# Mutating a minibinder against ribonuclease VapC

The target is the bacterial ribonuclease VapC: MAVAAFFDTSVLLAGLVDFGPQSAPAQSLMHAIAERQITGAATAWHCCLEFFSVSTRLPPEYRLSPADACRLLESEVFARLSVHDLPAADRLAMLRAAAQDKTAGGRIYDAHIADIARAAGAAVVVTDNRRHFISALRHGIRVETPAEYVLSVKTRRG

The starting minibinder is: MTLEKLEEIAKSMKEFAIELIKEDVPFEGFGEDVDYDGLSSATLSAIQLLDGALAHMVKEFEEENQ

Structure prediction before any mutation:
């Protein structure tokens, strides 16, 4: 099963919660998936957990109830994207690689997501935070922003 | 929207950002300037998205009031 695009948590946040103009590229991706103009989209189970955690703690103007966070994940992610986890056999190796890279703090979660994308065979990681996924390049995975990926899909159809 | 409400929103965003940063900051960075390179992509993204939203609200408030 080919995974064309692997979305990190930044894309889920911007695409499923309306933060105003900067949500537009991620919202465009989510709409294209819903209209089946983009196929092979994927994300990590861990990204769903990060989305749930962050979105339910946002300031009141943006905060989702736990029920609404769950409903959005169900309808927009689980119904339309493949959701991946790190195979058990890869877990210790991922931690050892992170230790070798001197990964600390919250960057361990990005390392985890990048390795899930590698294990899933992703062609590209789509993220607003390119620097956090440079490790994906070592595995031959491209790293693009939502705006870049939307443009690449449009020109590819031409 | 009143200035008082806008200030309340800004305070709420700052408090949220501090709590997220505390989850990600390496121990040796505590008590110093925040090491933004140590933040997860999710934390950094949430902070940046809210910062942009606040900037947009401030601009709209200023246009509505002069």
């Amino acid at each position: 099963m080919a995974v064309a695009a692997f979305f990190d948590t930044s894309v889920l946040l911007a695409g499923l919660v309306d933060f105003g103009p900067q949500s537009a590229p991620a919202q465009s991706l989510m709409h294209a998936i819903a209209e089946r103009q983009i196929t092979g989209a994927a994300t990590a189970w861990h990204c769903c957990l990060e989305f749930f955690s962050v979105s339910t703690r946002l300031p009141p103007e943006y905060r989702l109830s736990p029920a609404d966070a769950c409903r959005l994940l169900e309808s927009e992610v689980f119904a339309r994207l493949s959701v991946h986890d790190l195979p058990a056999a890869d877990r210790l190796a991922m931690l050892r690689a992170a230790a070798q890279d001197k990964t600390a703090g919250g960057r361990i979660y990005d390392a985890h997501i990048a390795d899930i994308a590698r294990a899933a065979g992703a062609a590209v990681v789509v993220t607003d935070n390119r620097r956090h996924f440079i490790s994906a390049l070592r595995h031959g995975i491209r790293v693009e922003t939502p705006a870049e990926y939307v443009l690449s899909v449009k020109t590819r159809r031409g | 929207m009143t200035l008082e409400k806008l200030e309340e929103i800004a305070k709420s965003m700052k408090e949220f950002a501090i709590e997220l940063i505390k989850e990600d900051v390496p121990f040796e960075g505590f008590g110093e300037d925040v090491d933004y390179d140590g933040l997860s992509s999710a934390t950094l993204s949430a902070i940046q998205l809210l910062d942009g939203a606040l900037a947009h609200m401030v601009k709209e408030f200023e246009e509505e009031n002069q």

Every structure and binding outcome here comes from computation rather than experiment.

## 1. Glycine 38 to lysine

Our model estimates that mutating glycine 38 to lysine boosts binding. In the starting design, this binder loop residue shares a backbone hydrogen bond with the target's Gly106. The lysine only grazes target Arg107, so its contacts don't explain the gain. One possibility is that replacing a flexible glycine steadies the loop. This candidate becomes the incumbent, the best design so far and the base for further mutations.

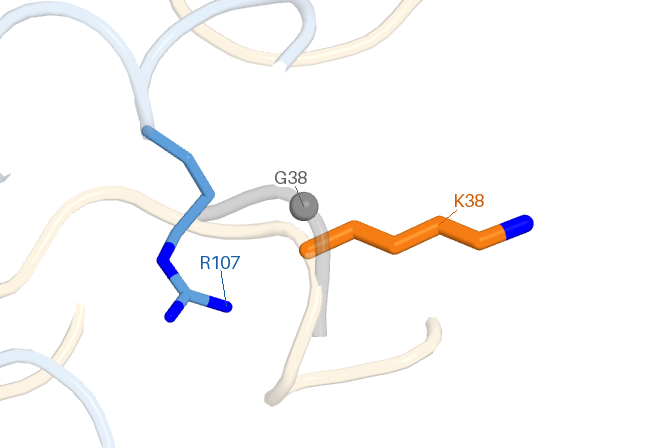
Glycine 38 to lysine beside target Arg107, with the old residue in gray, the new one in orange and the target in blue. Each close-up shows one of several predicted models, with close polar atoms joined by dashes; some don't hold up in repeat predictions, and the text doesn't count them.

## 2. Alanine 42 to leucine

The binder bearing alanine 42 to leucine is predicted to engage the target about as tightly as the incumbent does. Ala42, in the binder's second helix, rests against target Thr9 and Glu50, and leucine extends that reach to Val54. Binder Ser45 gains a hydrogen bond to target Asn129, but binder Ser41 and Leu44 each lose an interaction with target His132. The gains and losses may cancel, and Ala42 stays.

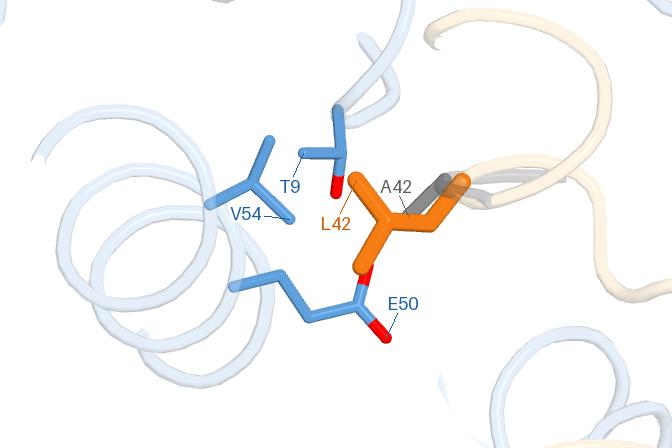
Alanine 42 to leucine, with target Thr9, Glu50 and Val54.

## 3. Aspartate 37 to tyrosine and alanine 42 to phenylalanine

With aspartate 37 to tyrosine and alanine 42 to phenylalanine in place, the modelled binder appears to fall far short of the incumbent. In the loop, Tyr37 keeps the backbone hydrogen bond to target Arg107 but trades a salt bridge with target Arg131 for a hydrogen bond and packing. Binder Glu19 gains a salt bridge with target Arg57.

Phe42 meets the same residues leucine did, with the same losses at target His132, so those losses alone are an unlikely cause. The missing charge or the rigid ring at 42 could be responsible. Neither mutation is kept.

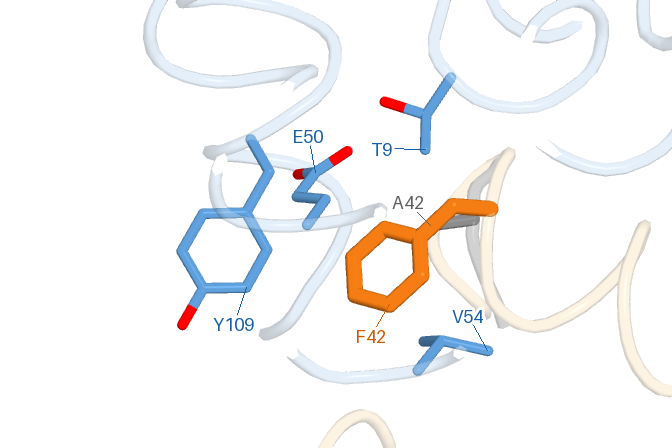
Alanine 42 to phenylalanine, with target Thr9, Glu50, Val54 and Tyr109.

## 4. Methionine 13 to asparagine and leucine 49 to phenylalanine

Computationally, the binder carrying methionine 13 to asparagine and leucine 49 to phenylalanine binds more favorably than the incumbent. In the second helix, Leu49 sits on a hydrophobic patch formed by target Leu13, Ala14 and Phe19. Phenylalanine covers that patch and also reaches target Ser10, Gln22 and Asp128.

In the first helix, Asn13 gives up methionine's contact with target Tyr62 and just brushes Pro59. Binder Met57 also leaves Tyr62, while binder Leu20 picks up target Val54. The broader aromatic contact is a plausible source of the gain, though neither mutation is tested alone. Both pass into the new incumbent.

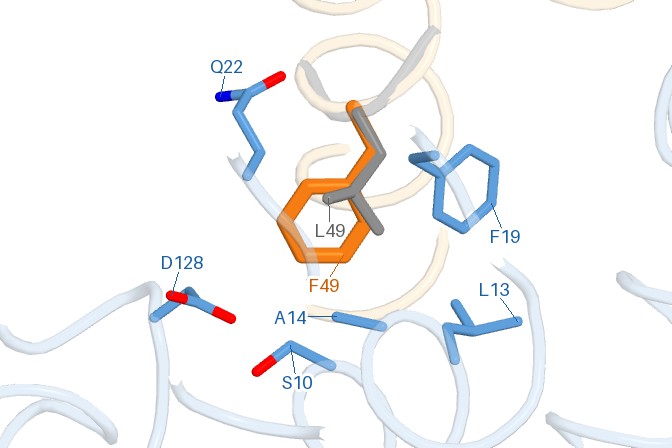
Leucine 49 to phenylalanine, with target Ser10, Leu13, Ala14, Phe19, Gln22 and Asp128.

## 5. Lysine 38 to methionine and leucine 39 to methionine

Our model estimates that lysine 38 to methionine and leucine 39 to methionine together leave binding essentially unchanged. In the current incumbent, Lys38 lies against target Ala104 and forms backbone-to-backbone hydrogen bonds with Gly106 and Arg107. Methionine preserves all of this, which suggests the positive charge is dispensable. Position 39 only skims the target with either side chain. The incumbent stands.

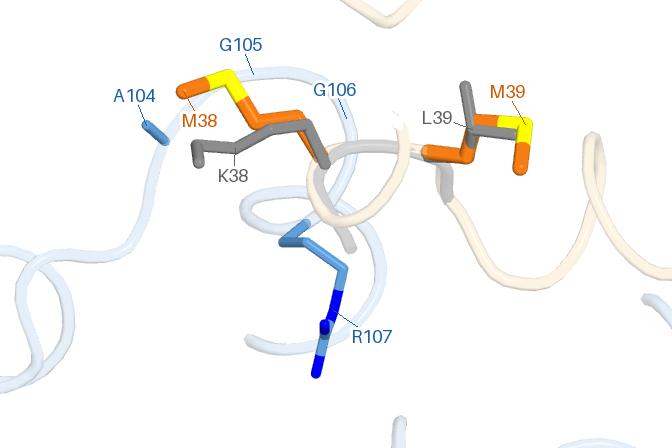
Lysine 38 and leucine 39 each changed to methionine, with target Ala104, Gly105, Gly106 and Arg107.

## 6. Serine 40 to leucine

The binder bearing serine 40 to leucine is predicted to engage the target far less tightly than the incumbent does. Ser40 sits in the loop just before the second helix, tucked against target Gly106. The model cannot place this candidate reliably, so there are no new contacts to read. Glycine lets a partner approach very closely, and leucine may simply not fit. Ser40 stays.

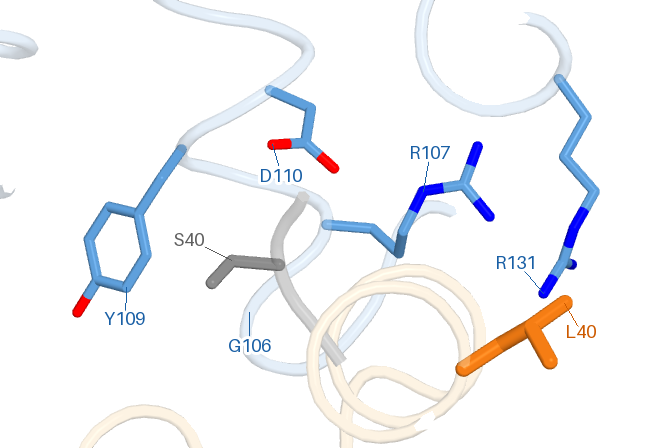
Serine 40 to leucine, laid onto the incumbent's pose, with target Gly106, Arg107, Tyr109, Asp110 and Arg131.

## 7. Serine 40 to lysine

With serine 40 to lysine in place, the binder is predicted to underperform the incumbent by a wide margin. Lysine is flexible and could in principle pair with the target's nearby Asp110, yet no trustworthy bound arrangement emerges. As with leucine, crowding at target Gly106 is a reasonable guess. The mutation is dropped.

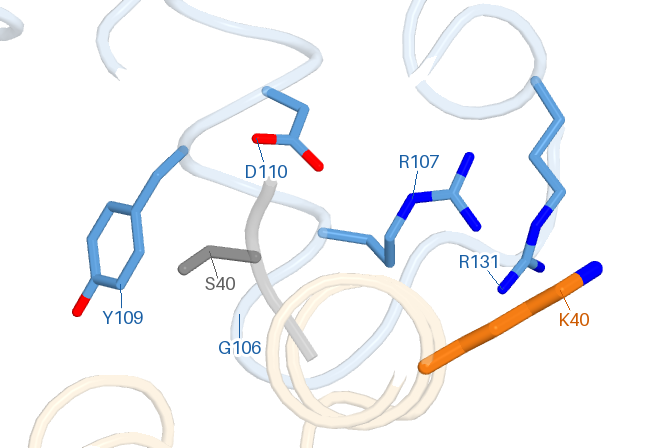
Serine 40 to lysine, overlaid on the incumbent's pose, with target Gly106, Arg107, Tyr109, Asp110 and Arg131.

## 8. Phenylalanine 16 to tryptophan

Computationally, the binder carrying phenylalanine 16 to tryptophan binds less favorably than the incumbent. Phe16, in the first helix, lies across target Arg57, Leu58 and Pro59. Tryptophan adds target Pro60 and Arg63, and binder Leu20 and Glu23 settle against Arg57, but the salt bridge between binder Lys5 and target Glu61 disappears. The larger ring may shift the helix at a cost the extra packing cannot repay. Phe16 is retained.

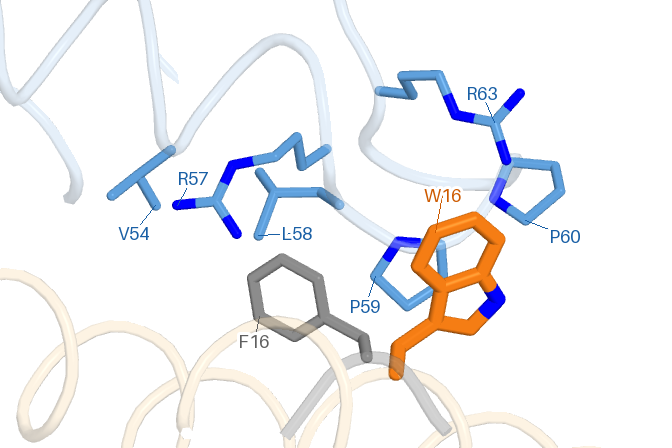
Phenylalanine 16 to tryptophan, with target Val54, Arg57, Leu58, Pro59, Pro60 and Arg63.

## 9. Leucine 39 to methionine

Our model estimates that leucine 39 to methionine, on its own, makes no real difference to binding. Leucine's glancing contacts give way to a backbone hydrogen bond with target His132, and binder Ala53 meets target Phe19. Together with candidate 5, this suggests that the two hydrophobic side chains serve equally well in this loop. Leu39 stays.

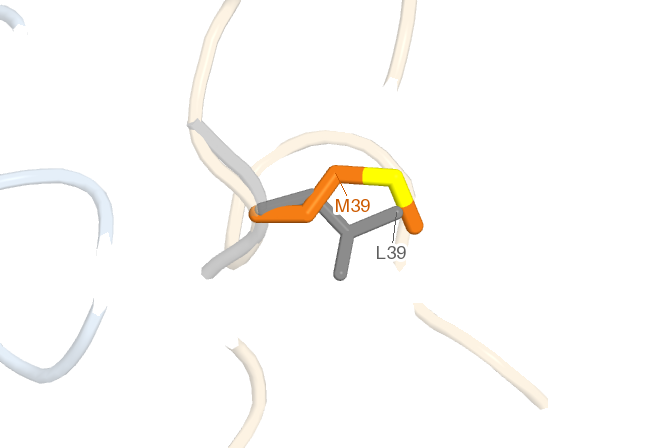
Leucine 39 to methionine, with no target residue near enough to be drawn.

## 10. Glutamate 19 to lysine and serine 45 to arginine

The binder bearing glutamate 19 to lysine and serine 45 to arginine is expected to engage the target much less tightly than the incumbent does. In the first helix, Glu19 lightly contacts target Arg57, whereas lysine finds no lasting partner. In the second, Ser45 rests on target Ser10, and arginine stretches on to Asp128 and Asn129. Binder Phe49 loses its contact with Asp128, although binder Ser41 regains a backbone hydrogen bond to target His132.

Arginine may crowd Phe49, or Arg57 may repel the lysine, and this pair cannot tell us which. Both mutations are discarded.

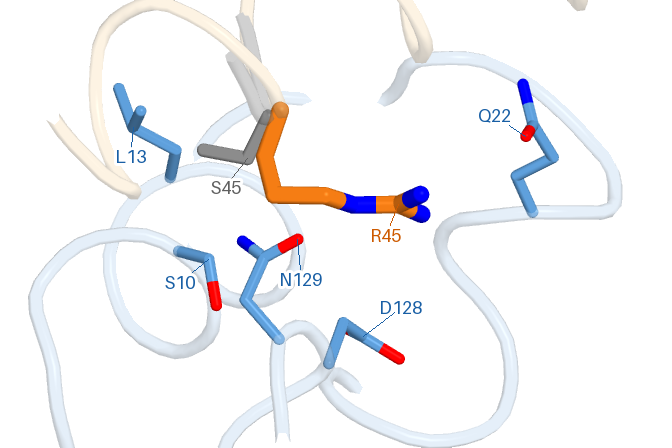
Serine 45 to arginine, with target Ser10, Leu13, Gln22, Asp128 and Asn129.

## 11. Alanine 42 to tyrosine and phenylalanine 49 to isoleucine

With alanine 42 to tyrosine and phenylalanine 49 to isoleucine in place, the modelled binder appears to trail far behind the incumbent. Ile49 keeps target Ala14, Phe19 and Gln22 but lets go of Ser10, Leu13 and Asp128. Tyr42 adds target Val54 to alanine's contacts, while binder Leu20 loses that same valine. Poorer coverage at 49 and an awkward ring at 42 are both plausible causes, and neither mutation is carried forward.

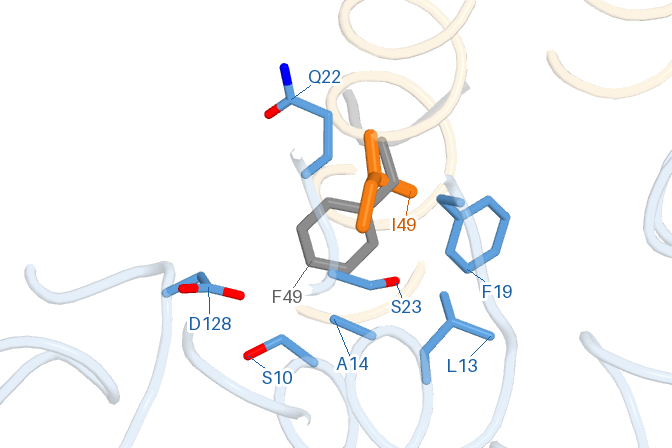
Phenylalanine 49 to isoleucine, with target Ser10, Leu13, Ala14, Phe19, Gln22, Ser23 and Asp128.

## 12. Serine 41 to glycine and histidine 56 to arginine

Computationally, the binder carrying serine 41 to glycine and histidine 56 to arginine binds comparably to the incumbent. At the start of the second helix, Ser41 hydrogen-bonds to target Asp8 and Asn129 and nestles against Asn129, His132 and Phe133. Glycine is left with backbone hydrogen bonds, to target Asp110, Asn129 and now His132, and binder Leu44 slips off His132.

Farther along the helix, Arg56 keeps histidine's contact with target Pro21 and adds a hydrogen bond to the backbone of target Phe19. That may offset the losses, or the serine side chain may matter less than it seems. The incumbent is unchanged.

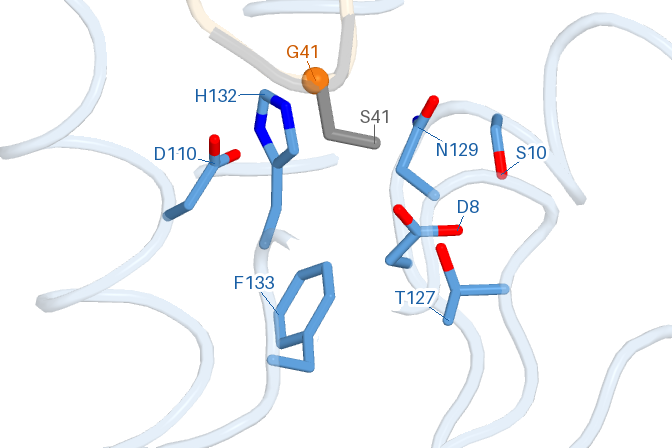
Serine 41 to glycine, with target Asp8, Ser10, Asp110, Thr127, Asn129, His132 and Phe133.

## 13. Serine 40 to tyrosine

Our model estimates that serine 40 to tyrosine sharply diminishes binding. Tyrosine has a hydroxyl, as serine does, but carries it on a bulky ring that the space beside target Gly106 probably cannot hold. The complex is too uncertain to interpret, and serine remains.

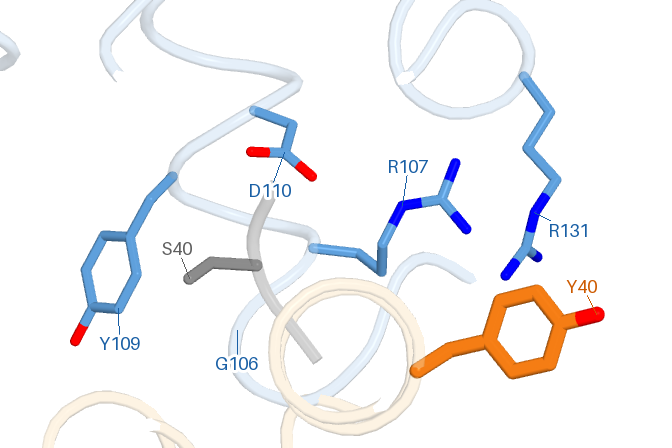
Serine 40 to tyrosine, laid onto the incumbent's pose, with target Gly106, Arg107, Tyr109, Asp110 and Arg131.

## 14. Aspartate 24 to glutamate

The binder bearing aspartate 24 to glutamate is predicted to engage the target more tightly than the incumbent does. This first-helix position leans on target Gly106 both before and after, so the contacts offer no explanation. Glutamate keeps the negative charge and adds one methylene group, which may let it reach the surface with less strain. This candidate becomes the incumbent.

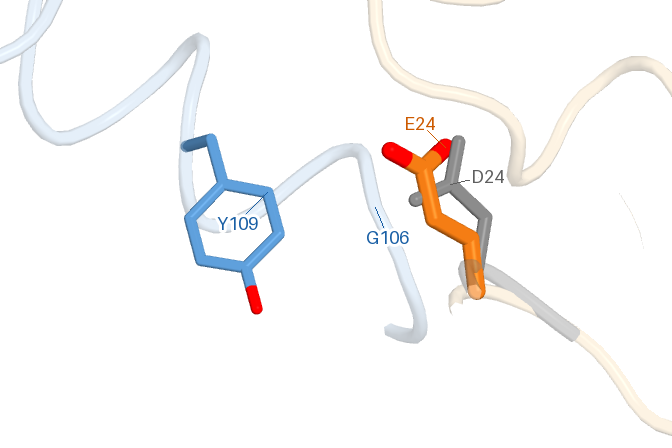
Aspartate 24 to glutamate, with target Gly106 and Tyr109.

## 15. Glutamate 23 to aspartate and glutamine 48 to methionine

With glutamate 23 to aspartate and glutamine 48 to methionine in place, the modelled binder appears to match the incumbent. The shorter acid in the first helix still forms the salt bridge with target Arg57. In the second helix, Gln48 has only faint contact with target Gln22 and Asn129, and methionine only with Gln22. Binder Ser45 gains a hydrogen bond to Asn129. A preserved charge pair and a peripheral swap would account for the tie, and neither mutation is adopted.

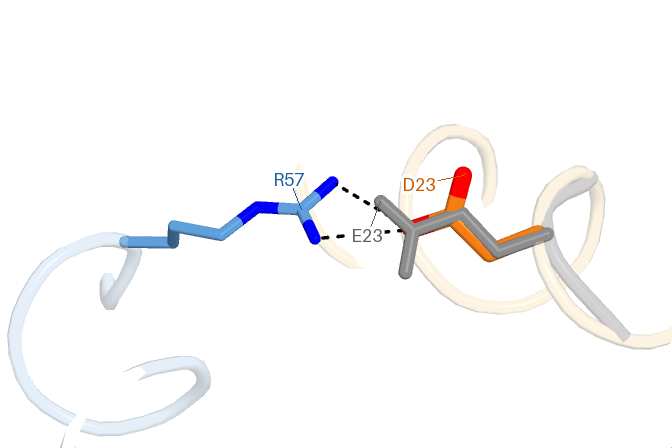
Glutamate 23 to aspartate, with target Arg57.

## 16. Serine 41 to histidine

Computationally, the binder carrying serine 41 to histidine binds less favorably than the incumbent. Histidine keeps the hydrogen bond to target Asp8, adds others to Asp110, His132 and the Thr9 backbone, and touches more surface, but it loses serine's hydrogen bonds to target Asn129. Binder Ser45 now bonds to Asn129, and binder Leu50 reaches target Leu58. Fitting a ring into this polar pocket may cost more than the new contacts return. Ser41 stays.

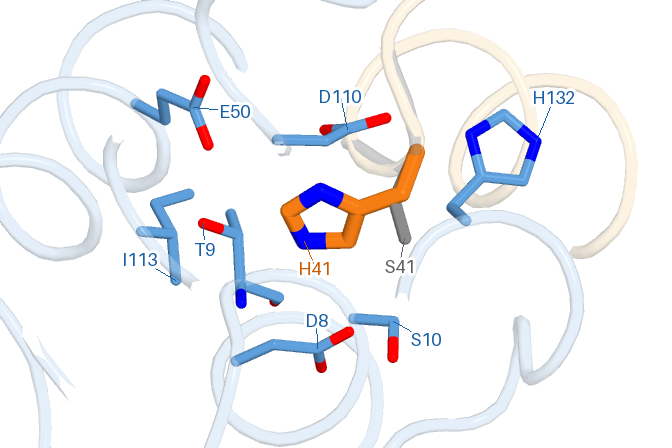
Serine 41 to histidine, with target Asp8, Thr9, Ser10, Glu50, Asp110, Ile113 and His132.

## 17. Lysine 38 to tryptophan and leucine 39 to histidine

Our model estimates that lysine 38 to tryptophan and leucine 39 to histidine together greatly weaken binding. Trp38 keeps the backbone hydrogen bonds to target Gly106 and Arg107 but loses Ala104, and His39 stays as peripheral as leucine. So small a contact change hardly explains so large a drop. Perhaps adjacent rings suit the loop's shape poorly. The incumbent keeps Lys38 and Leu39.

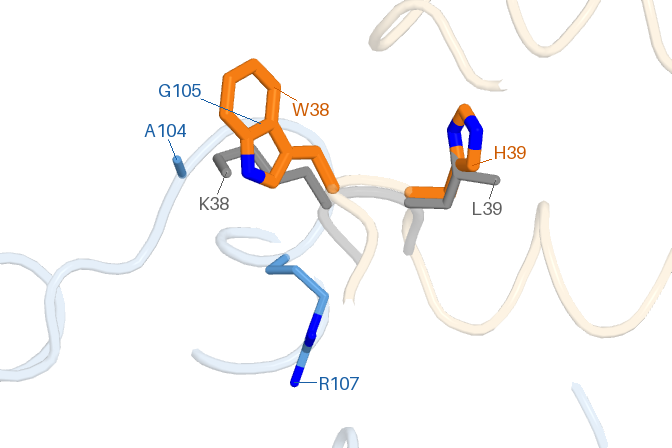
Lysine 38 to tryptophan and leucine 39 to histidine, with target Ala104, Gly105 and Arg107.

## 18. Serine 40 to glutamine

The binder bearing serine 40 to glutamine is predicted to hold the target far less tightly than the incumbent does. Serine's fit against target Gly106 gives way to a complex the model cannot settle on. Glutamine is polar and uncharged like serine, which points toward size as the problem. The mutation is set aside.

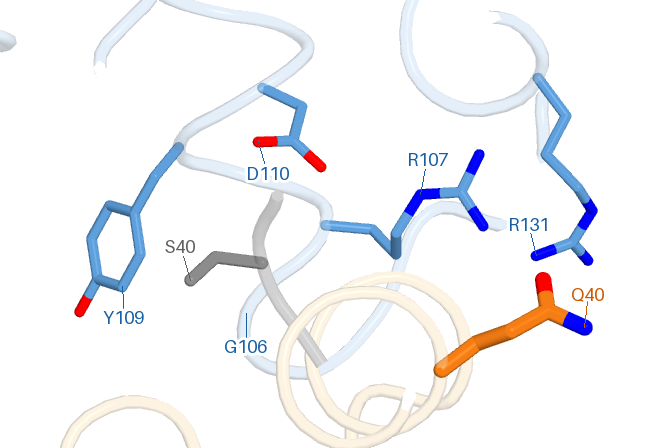
Serine 40 to glutamine, overlaid on the incumbent's pose, with target Gly106, Arg107, Tyr109, Asp110 and Arg131.

## 19. Serine 40 to glutamate

With serine 40 to glutamate in place, the binder is expected to fall far below the incumbent. An acid might seem suited to the target's nearby Arg107, but again no dependable placement results. Hydrophobic, aromatic, neutral polar, positive and negative replacements all fare alike, so limited room at target Gly106 is the simplest inference. Ser40 stays.

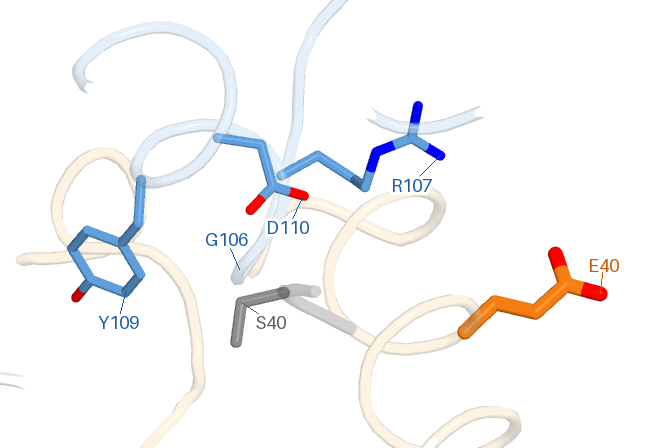
Serine 40 to glutamate, laid onto the incumbent's pose, with target Gly106, Arg107, Tyr109 and Asp110.

## The resulting design

The best design overall is candidate 14: MTLEKLEEIAKSNKEFAIELIKEEVPFEGFGEDVDYDKLSSATLSAIQFLDGALAHMVKEFEEENQ

It carries methionine 13 to asparagine, aspartate 24 to glutamate, glycine 38 to lysine and leucine 49 to phenylalanine. It is predicted to bind far better than the starting design, and its interface is modelled with confidence.

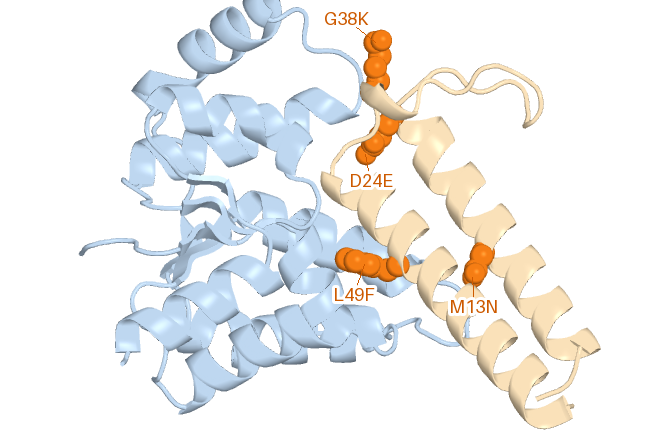
The whole final complex, with the target in pale blue, the binder in pale orange and the side chains that differ from the start as orange spheres.

## What VapC wants from a binder

The predictions favor small residues where the binder's loop enters its second helix. The clearest case is Ser40 against target Gly106, where every larger residue tried does far worse. Ser41 suits the polar pocket around target Asp8, Asp110 and Asn129 better than histidine does, and position 42 accepts alanine or leucine. Aromatic rings at 42 and arginine at 45 look risky, though each appears only alongside another mutation.

The preceding loop holds target Gly106 and Arg107 largely through its backbone, with binder Asp37 adding salt bridges to target Arg107 and Arg131. Lysine or methionine serves at 38, and leucine or methionine at 39. Glycine at 38 and the tryptophan–histidine pair are disfavored.

On the hydrophobic patches, the favored designs put binder Phe49 over target Leu13, Ala14 and Phe19, and binder Phe16, rather than tryptophan, over target Leu58 and Pro59. Binder Leu50, never varied, contacts target Phe19, Pro59 and Tyr62. Along the first helix, the predictions favor glutamate over aspartate at 24 and accept either acid at 23 opposite target Arg57, and the best design retains Lys5 opposite target Glu61. Avoid adding bulk merely to touch more of the target: both Trp16 and His41 widen their contacts while lowering predicted binding.